# Fitting a helical minibinder to an actinomycete PIN domain protein

The starting design was a 70-residue minibinder with an N-terminal loop and two helices, set against a PIN domain-containing protein from Actinomycetes. Nothing was tested at the bench: all structures and effects on binding are model predictions.

Target: MIDEATAVVFDVNVYLDYILGDDGSWPLLPDVPPTTDNASADAVALAFSARFRLYCSPHILRNVARVMRLTGHTEATIEAFCAAVVEMCEFSGGGVIEPTTRDHGVRDFEDNAIVSLARDPAVDALIIVTSDADLLDLGPAWHGRLIMRPRAFVRRVVAP

Starting binder: RRRFFDFDFRDYNERAIRLFFKFFLIFLLYYSEKAEEYGDDDDDAREEYEDVLDVFEYYVGRYEEYLREQ

Predicted starting complex, target first:
């Protein structure tokens, strides 16, 4: 199902779970089976292998940076992380896209930014990966797109 | 919990390897900064840094072995 032509969007919380760690975990590996307690970190590690096209937006990067700053990361670390995310998206065959139109159905500003990216014609993401309950409540299918938690996503990527 | 995988750098192109180490260095920088900021007053911060450094050195060692085998 998921292959290198599949366009995917990660919600802000995926990147935050990766960089901030959950349960003292932090991700290490570029091509993993699901072997950590941090499924978001596993999802990011799978992007290192270009198994799918990862798309991001300036909005997502700004929110990751904002939360990193609030949690005590230095500007140097924040800039390095955001640059690495951009490089990863480009390596995967995706990229950083500013959506051209706003979704009219999703009211929450942060959720709207995610679904607007996924629907953008330059992206047309099949999968939105998120831990956010409000986004997950839109689906599992929303306008022909799958919305799923990181663990479910990792399992689909590594499944035979 | 952290896990160390036995993997083969031969399975990855050079750009993927560089991305891996780039992200790893970002984590190492952050934990180094925490350990310096809290110093002797926070053994947990120092232990976290030492744990991350141990894993980093493991992967660097594996990469050096890979390069020798080219």
């Amino acid at each position: 199902m998921i292959d290198e032509a599949t366009a995917v969007v990660f919600d802000v919380n995926v990147y935050l779970d990766y960089i901030l760690g959950d349960d003292g975990s932090w991700p290490l590996l570029p091509d993993v089976p699901p072997t950590t307690d941090n499924a978001s970190a596993d999802a990011v590690a799978l992007a290192f292998s270009a198994r799918f096209r990862l798309y991001c937006s300036p909005h997502i990067l700004r929110n990751v940076a904002r939360v990193m700053r609030l949690t005590g990361h230095t500007e140097a670390t924040i800039e390095a992380f955001c640059a690495a995310v951009v490089e990863m998206c480009e390596f995967s065959g995706g990229g950083v896209i500013e959506p051209t139109t706003r979704d009219h159905g999703v009211r929450d500003f942060e959720d709207n930014a995610i679904v607007s990216l996924a629907r953008d014609p330059a992206v047309d993401a099949l999968i939105i990966v998120t831990s956010d309950a409000d986004l997950l409540d839109l689906g599992p299918a929303w306008h022909g797109r799958l919305i799923m938690r990181p663990r479910a996503f990792v399992r689909r990527v590594v499944a035979p | 919990r952290r896990r160390f995988f036995d993997f083969d750098f031969r399975d990855y192109n050079e750009r993927a390897i560089r991305l891996f180490f780039k992200f790893f260095l970002i984590f190492l920088l952050y934990y180094s900064e925490k350990a310096e900021e809290y110093g002797d007053d926070d053994d947990d911060a120092r232990e976290e840094y030492e744990d991350v450094l141990d894993v980093f050195e493991y992967y660097v060692g594996r990469y050096e072995e890979y390069l020798r085998e080219q």

The binder's first helix made most of the contacts, laying Leu19, Phe23, Ile26 and Phe27 on a largely hydrophobic target surface that included Tyr18, Ile19, Phe48, Phe81 and Met88. Its N-terminal loop and second helix met a long target loop carrying Trp26 and Leu29.

In each round, a script made substitutions in the incumbent, the best binder so far, and the variant was compared with it.

## Around the target's long loop

Round 1 tried Phe24Ile with Val52Tyr, a predicted loss for binding. Both original side chains had rested on the target's Trp26, and the variant could not be placed on the target with confidence. Shrinking one neighbor of the tryptophan while enlarging another may have spoiled the fit. The starting design stayed.

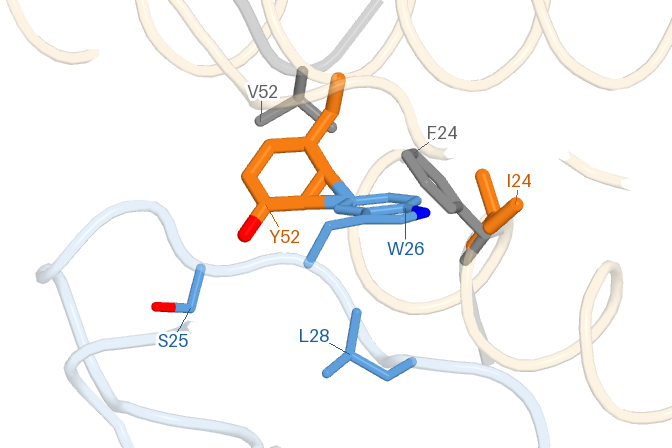
Val52Tyr and Phe24Ile near the target's Ser25, Trp26 and Leu28, with old side chains gray, new ones orange and target residues blue. Each close-up shows one of several predicted models, with close polar atoms joined by dashes; the text goes by what most predictions agree on, which may be fewer bonds.

Round 2 combined Phe7Val and Ala16Ile, giving a far stronger predicted hit and a new incumbent. Val7 kept the contact with the target's Leu29. Where Ala16 had reached only the target's Phe91, isoleucine also met Pro30 and Phe48, plausibly filling a hydrophobic gap, though the credit belongs to the pair. The binder's Glu33 also gained a hydrogen bond to the target's His73.

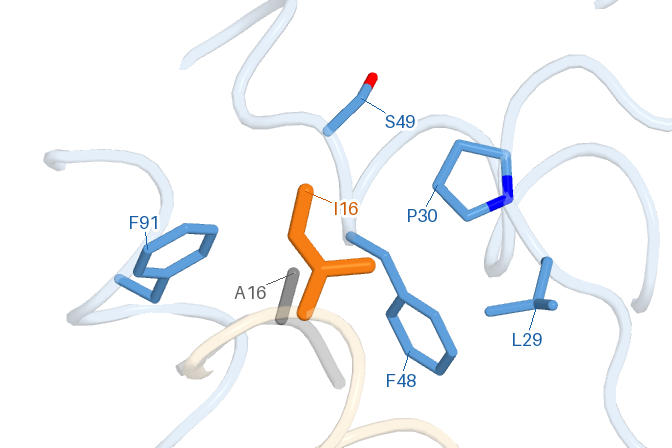
Ala16Ile among the target's Pro30, Phe48 and Phe91.

With Ile16Leu and Glu33Asp in round 3, the modelled interaction suffered, and both were dropped. Leucine kept isoleucine's partners. Glu33, however, had hydrogen-bonded to the target's His73, Thr74 and Thr77, and aspartate retained only Thr77. Being a carbon shorter probably cost it the reach, although leucine's different shape may also have mattered.

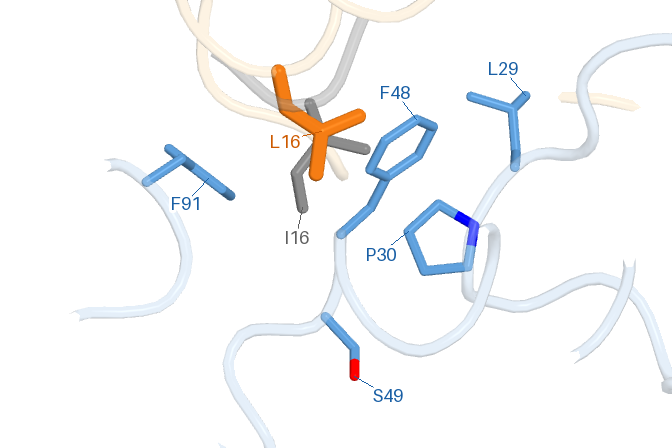
Ile16Leu beside the target's Pro30, Phe48 and Phe91.

Round 4 tested Val7Ile alone, and the binder was predicted to hold the target far less firmly. Either side chain touched the target's Leu29, so the local contacts do not explain the drop. Farther away, the binder's Tyr30 lost the target's Leu20 and its Glu33 lost the bond to His73, hinting at a shifted pose. Valine stayed.

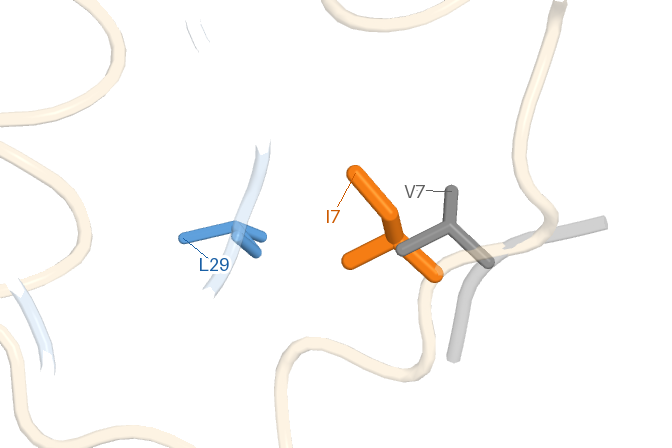
Val7Ile next to the target's Leu29.

In round 5, Arg3Ser with Tyr31Phe made a poorer predicted binder than the incumbent and was discarded. Serine gave up arginine's contact with the target's Trp26. Tyr31 had lain against the target's Gly24 and hydrogen-bonded to the backbone of Ser25, whereas phenylalanine, lacking the hydroxyl, only grazed the loop. Either loss could have contributed.

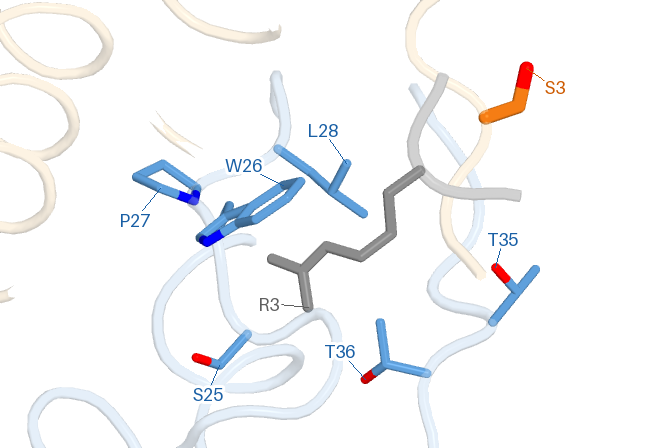
Arg3Ser near the target's Trp26 and Leu28.

## The middle of the first helix

The computed effect of round 6, Phe27Ile with Glu48Gln, was strongly detrimental. The binder's Phe27 had spanned the target's Tyr18, Ile19, Ser25, Trp26 and Pro27, while its Glu48 had only skirted Asp23 and Gly24. No reliable pose emerged for the rejected variant, and the missing ring was the likelier cause.

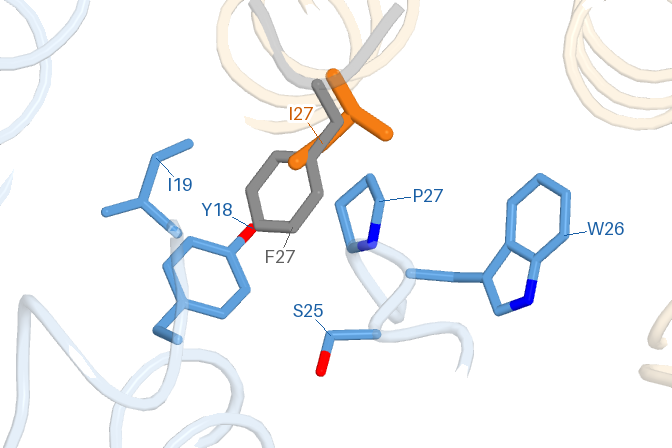
Phe27Ile among the target's Tyr18, Ile19, Trp26 and Pro27.

Round 7 brought Ile26Val and Glu37Ile, a predicted gain for binding, and both were carried forward. The smaller valine still covered the target's Ala80 and Phe81. Isoleucine settled against the target's Gly72, which glutamate had hardly reached, and the binder's Leu19 picked up the target's Phe48. The helix may simply have seated more closely.

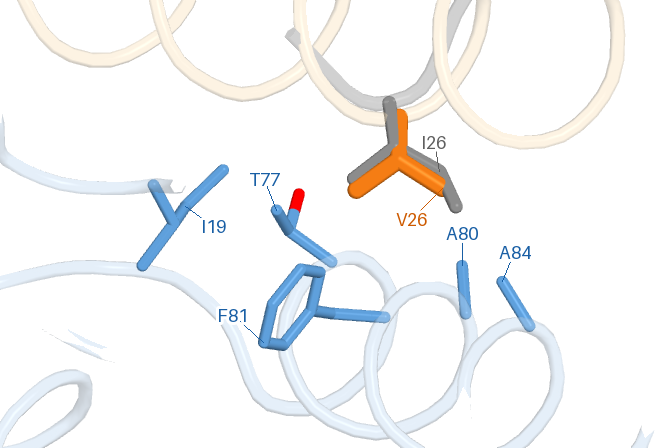
Ile26Val facing the target's Ala80 and Phe81.

Round 8, Phe5Ile with Phe20Val, gave a weaker predicted hit, leaving the incumbent in place. Ile5 preserved the contact with the target's Val32. The binder's Phe20 had stretched across the target's Pro27, Leu28 and Leu29, but valine reached only Leu29, suggesting it was too small to cover this strip.

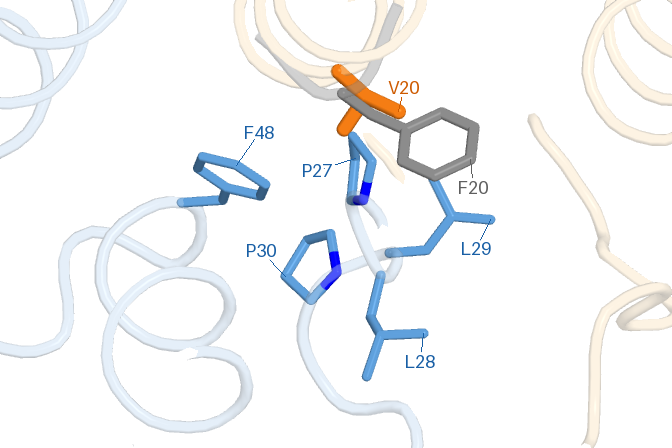
Phe20Val along the target's Pro27, Leu28 and Leu29.

With Phe5Pro and Phe27Gln in round 9, the predicted interaction suffered badly, and neither was kept. Proline lost the target's Val32. Glutamine still touched the target's Tyr18 and Pro27 and added a hydrogen bond to the Ser25 backbone, but let go of Ile19 and Trp26. The new bond apparently could not repay the lost hydrophobic packing.

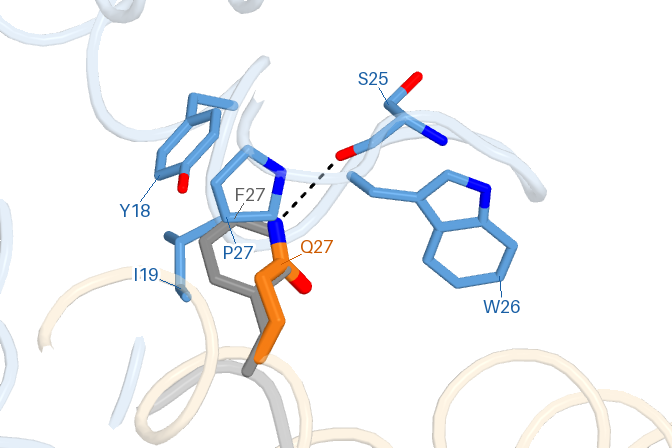
Phe27Gln near the target's Tyr18, Ser25 and Pro27.

Given Arg18Glu and Phe27Asp in round 10, the binder was expected to hold the target much less firmly, and the incumbent stood. Reversing the charge of the binder's Arg18 removed its salt bridge to the target's Glu87. Aspartate, short and costly to bury, merely brushed the target's Tyr18, Ile19 and Ser25 in the site phenylalanine had filled.

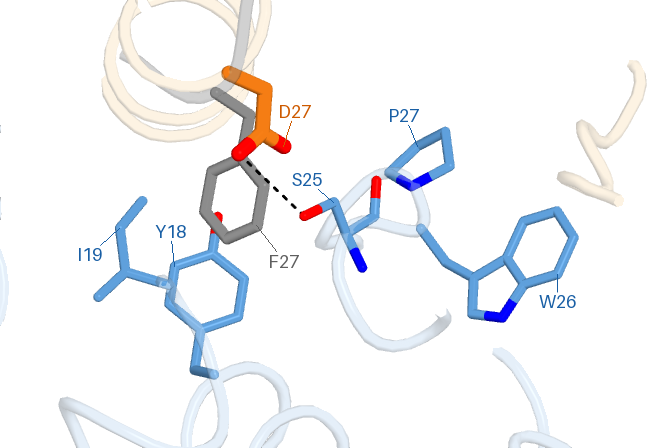
Phe27Asp beside the target's Tyr18, Ile19 and Ser25.

Round 11 paired Phe24Leu with Phe27Leu, making a far poorer predicted binder that was set aside. Leu24 kept the target's Trp26 and Pro27, but Leu27 touched only Trp26, losing Tyr18, Ile19 and Pro27. Hydrophobicity alone seemed insufficient at binder position 27 without the breadth of a ring.

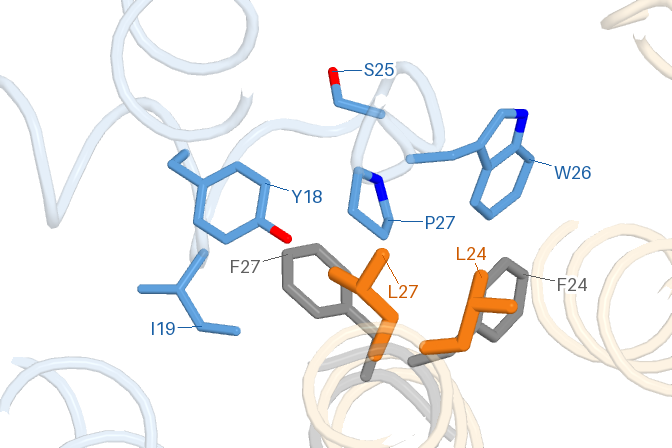
Phe27Leu and Phe24Leu by the target's Tyr18, Ile19, Trp26 and Pro27.

In round 12, the modelled effect of Tyr30Val was favorable, and the variant became the incumbent. Valine kept tyrosine's contacts with the target's Ile19 and His73 while giving up Leu20. Less contact does not itself explain a gain, but a compact side chain may have fitted this spot more comfortably.

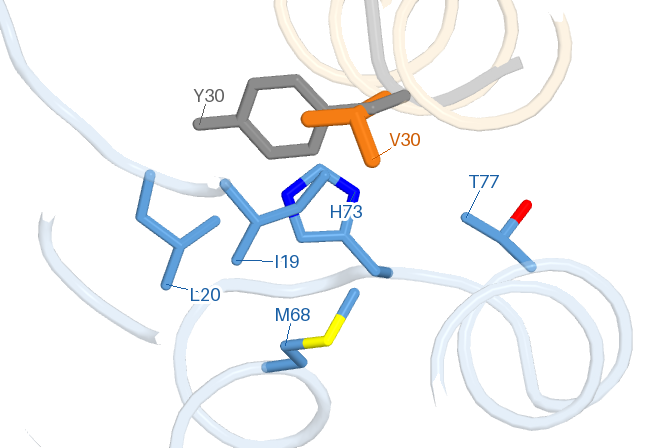
Tyr30Val near the target's Ile19, Leu20 and His73.

## The target's helical face and its margins

Round 13, Arg3Glu with Leu19Ser, was binding-neutral in the prediction and was not adopted. Binder position 3 only skimmed the target's Trp26 with either charge. Leucine had sat against the target's Phe48, Glu87 and Met88, whereas serine scarcely met Phe48 and Met88. The contacts do not reveal why this loss was tolerated.

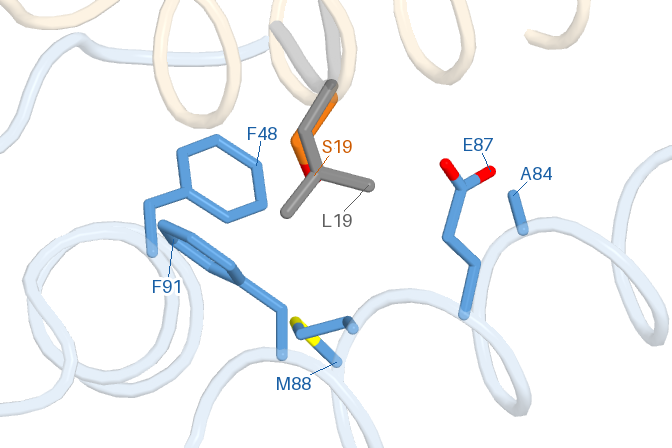
Leu19Ser facing the target's Phe48, Glu87 and Met88.

Round 14 combined Phe23Val and Val30Leu into a far weaker predicted hit, which was rejected. The binder's Phe23 had nestled among the target's Tyr18, Pro27, Phe48, Phe81, Ala84, Val85 and Met88, and valine kept only Pro27. Leu30 traded the target's Ile19 and His73 for Tyr18, Thr77 and Phe81. Emptying the central pocket probably did most of the harm.

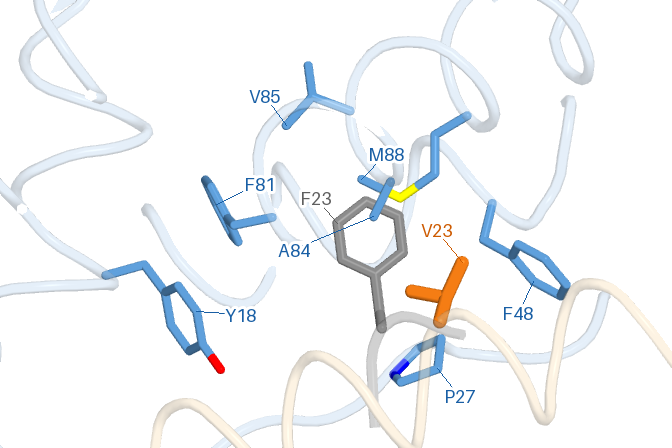
Phe23Val amid the target's Tyr18, Pro27, Phe48, Phe81 and Met88.

With Arg1Asn and Arg15Met in round 15, the computed interaction was essentially unaffected, so the incumbent remained. Binder position 1 had no lasting contact either way. Methionine leaned on the target's Phe91 as arginine had, suggesting that a long carbon chain served there with or without a charge.

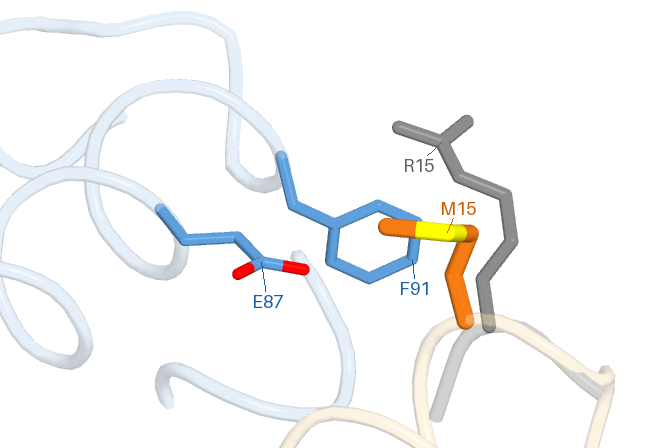
Arg15Met near the target's Glu87 and Phe91.

Round 16 tested Glu48Gln alone, and the binder was predicted to hold the target about as firmly. Glutamate had hovered by the target's Asp22 and Gly24, while glutamine rested on Gly24. The substitution was not kept, but its neutrality on this later background pointed further toward Phe27Ile as the trouble in round 6.

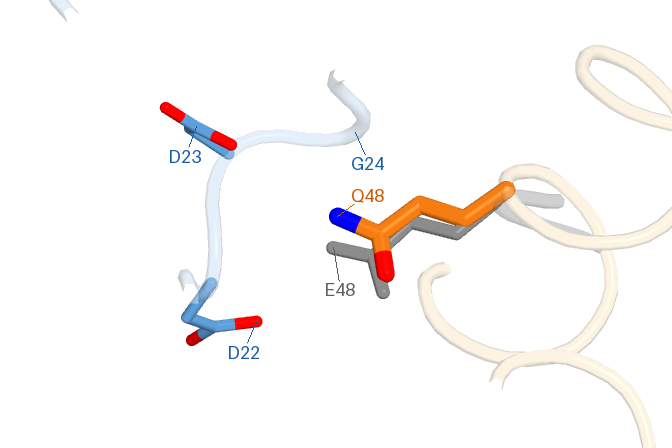
Glu48Gln beside the target's Asp22, Asp23 and Gly24.

In round 17, Val30Ala with Tyr31Leu made a predicted binder roughly equivalent to the incumbent, which stayed. Alanine kept the target's Ile19 but lost His73, and leucine gave up tyrosine's contact with Gly24 and bond to Ser25. New contacts elsewhere, including a hydrogen bond from the backbone of the binder's Phe23 to the target's Tyr18, may have compensated.

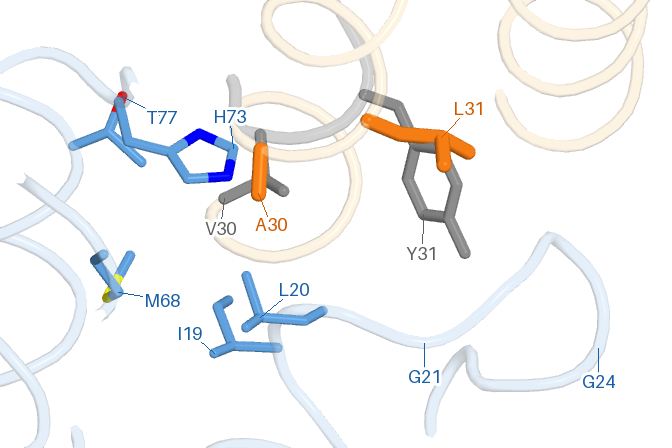
Val30Ala and Tyr31Leu near the target's Ile19, Gly21, Gly24 and His73.

The predicted effect of round 18, Leu29Met with Val55Ala, was favorable, and both entered the incumbent. The binder's Leu29 had touched only the target's Thr77, while the longer, flexible methionine also reached Ala76 and Ala80. Ala55 still met the target's Trp26. Wider coverage of the target helix is a plausible explanation, though neither substitution was tried alone.

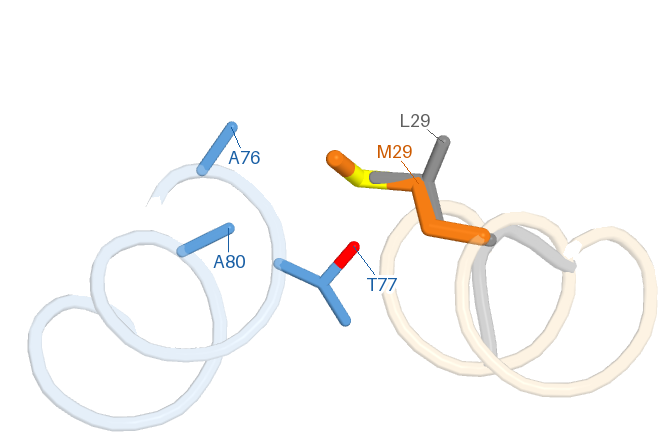
Leu29Met against the target's Ala76, Thr77 and Ala80.

Round 19, Ile16Thr with Phe27Leu, was a predicted loss for binding and was discarded. Threonine hydrogen-bonded to the backbone of the target's Phe48 but lost Ser49 and Phe91. Leucine retained the target's Trp26 and Pro27 without reaching Tyr18, Ile19 or Ser25. Both sites lost hydrophobic coverage, which probably outweighed the added bond.

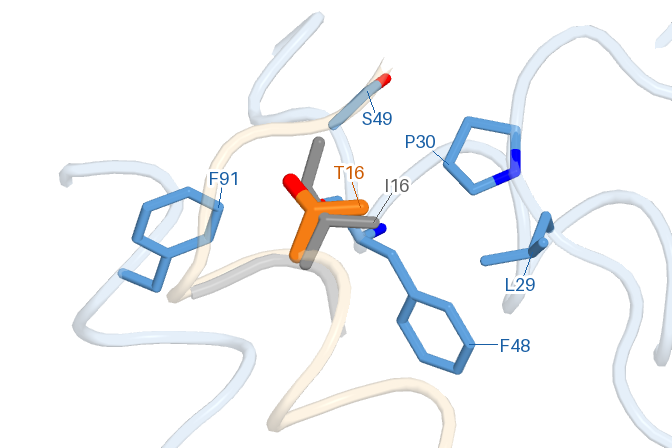
Ile16Thr among the target's Pro30, Phe48, Ser49 and Phe91.

## The assembled interface

The best design came from round 18 and carried Phe7Val, Ala16Ile, Ile26Val, Leu29Met, Tyr30Val, Glu37Ile and Val55Ala. It was predicted to bind far better than the starting design, with a confidently modelled interface.

Final binder: RRRFFDVDFRDYNERIIRLFFKFFLVFLMVYSEKAEIYGDDDDDAREEYEDVLDAFEYYVGRYEEYLREQ

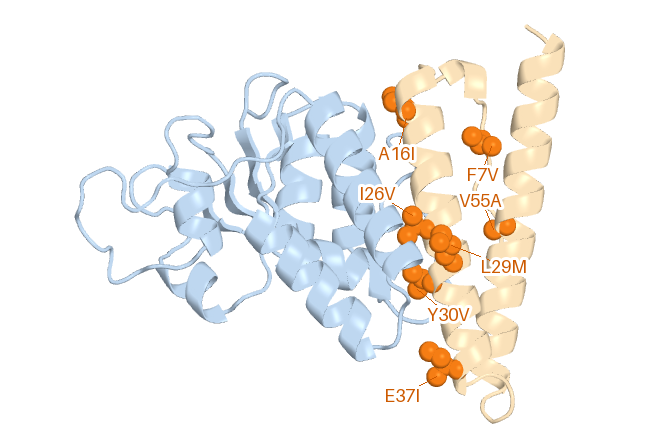
The final complex, with the target pale blue, the binder pale orange and side chains that differ from the start as orange spheres.

The predictions favored an aromatic core on the binder's first helix: Phe23 in the pocket lined by the target's Phe48, Phe81 and Met88, Phe27 bridging Tyr18 and Ile19 to the Trp26 loop, and Phe20 along that loop. Every variant lacking one of these rings fared worse, though each carried a second substitution.

Around that core, the favored binder had isoleucine at 16 and 37, methionine at 29, and compact valines at 7, 26 and 30. Its Glu33 was long enough to bond with the target's His73, Thr74 and Thr77, while its Arg18 and Lys22 paired with the target's Glu87. Binder positions 1, 15, 19 and 48 appeared more forgiving. The predictions argued against isoleucine at 7, a shorter acid at 33 and, most consistently, any trade of the central rings for smaller or polar side chains.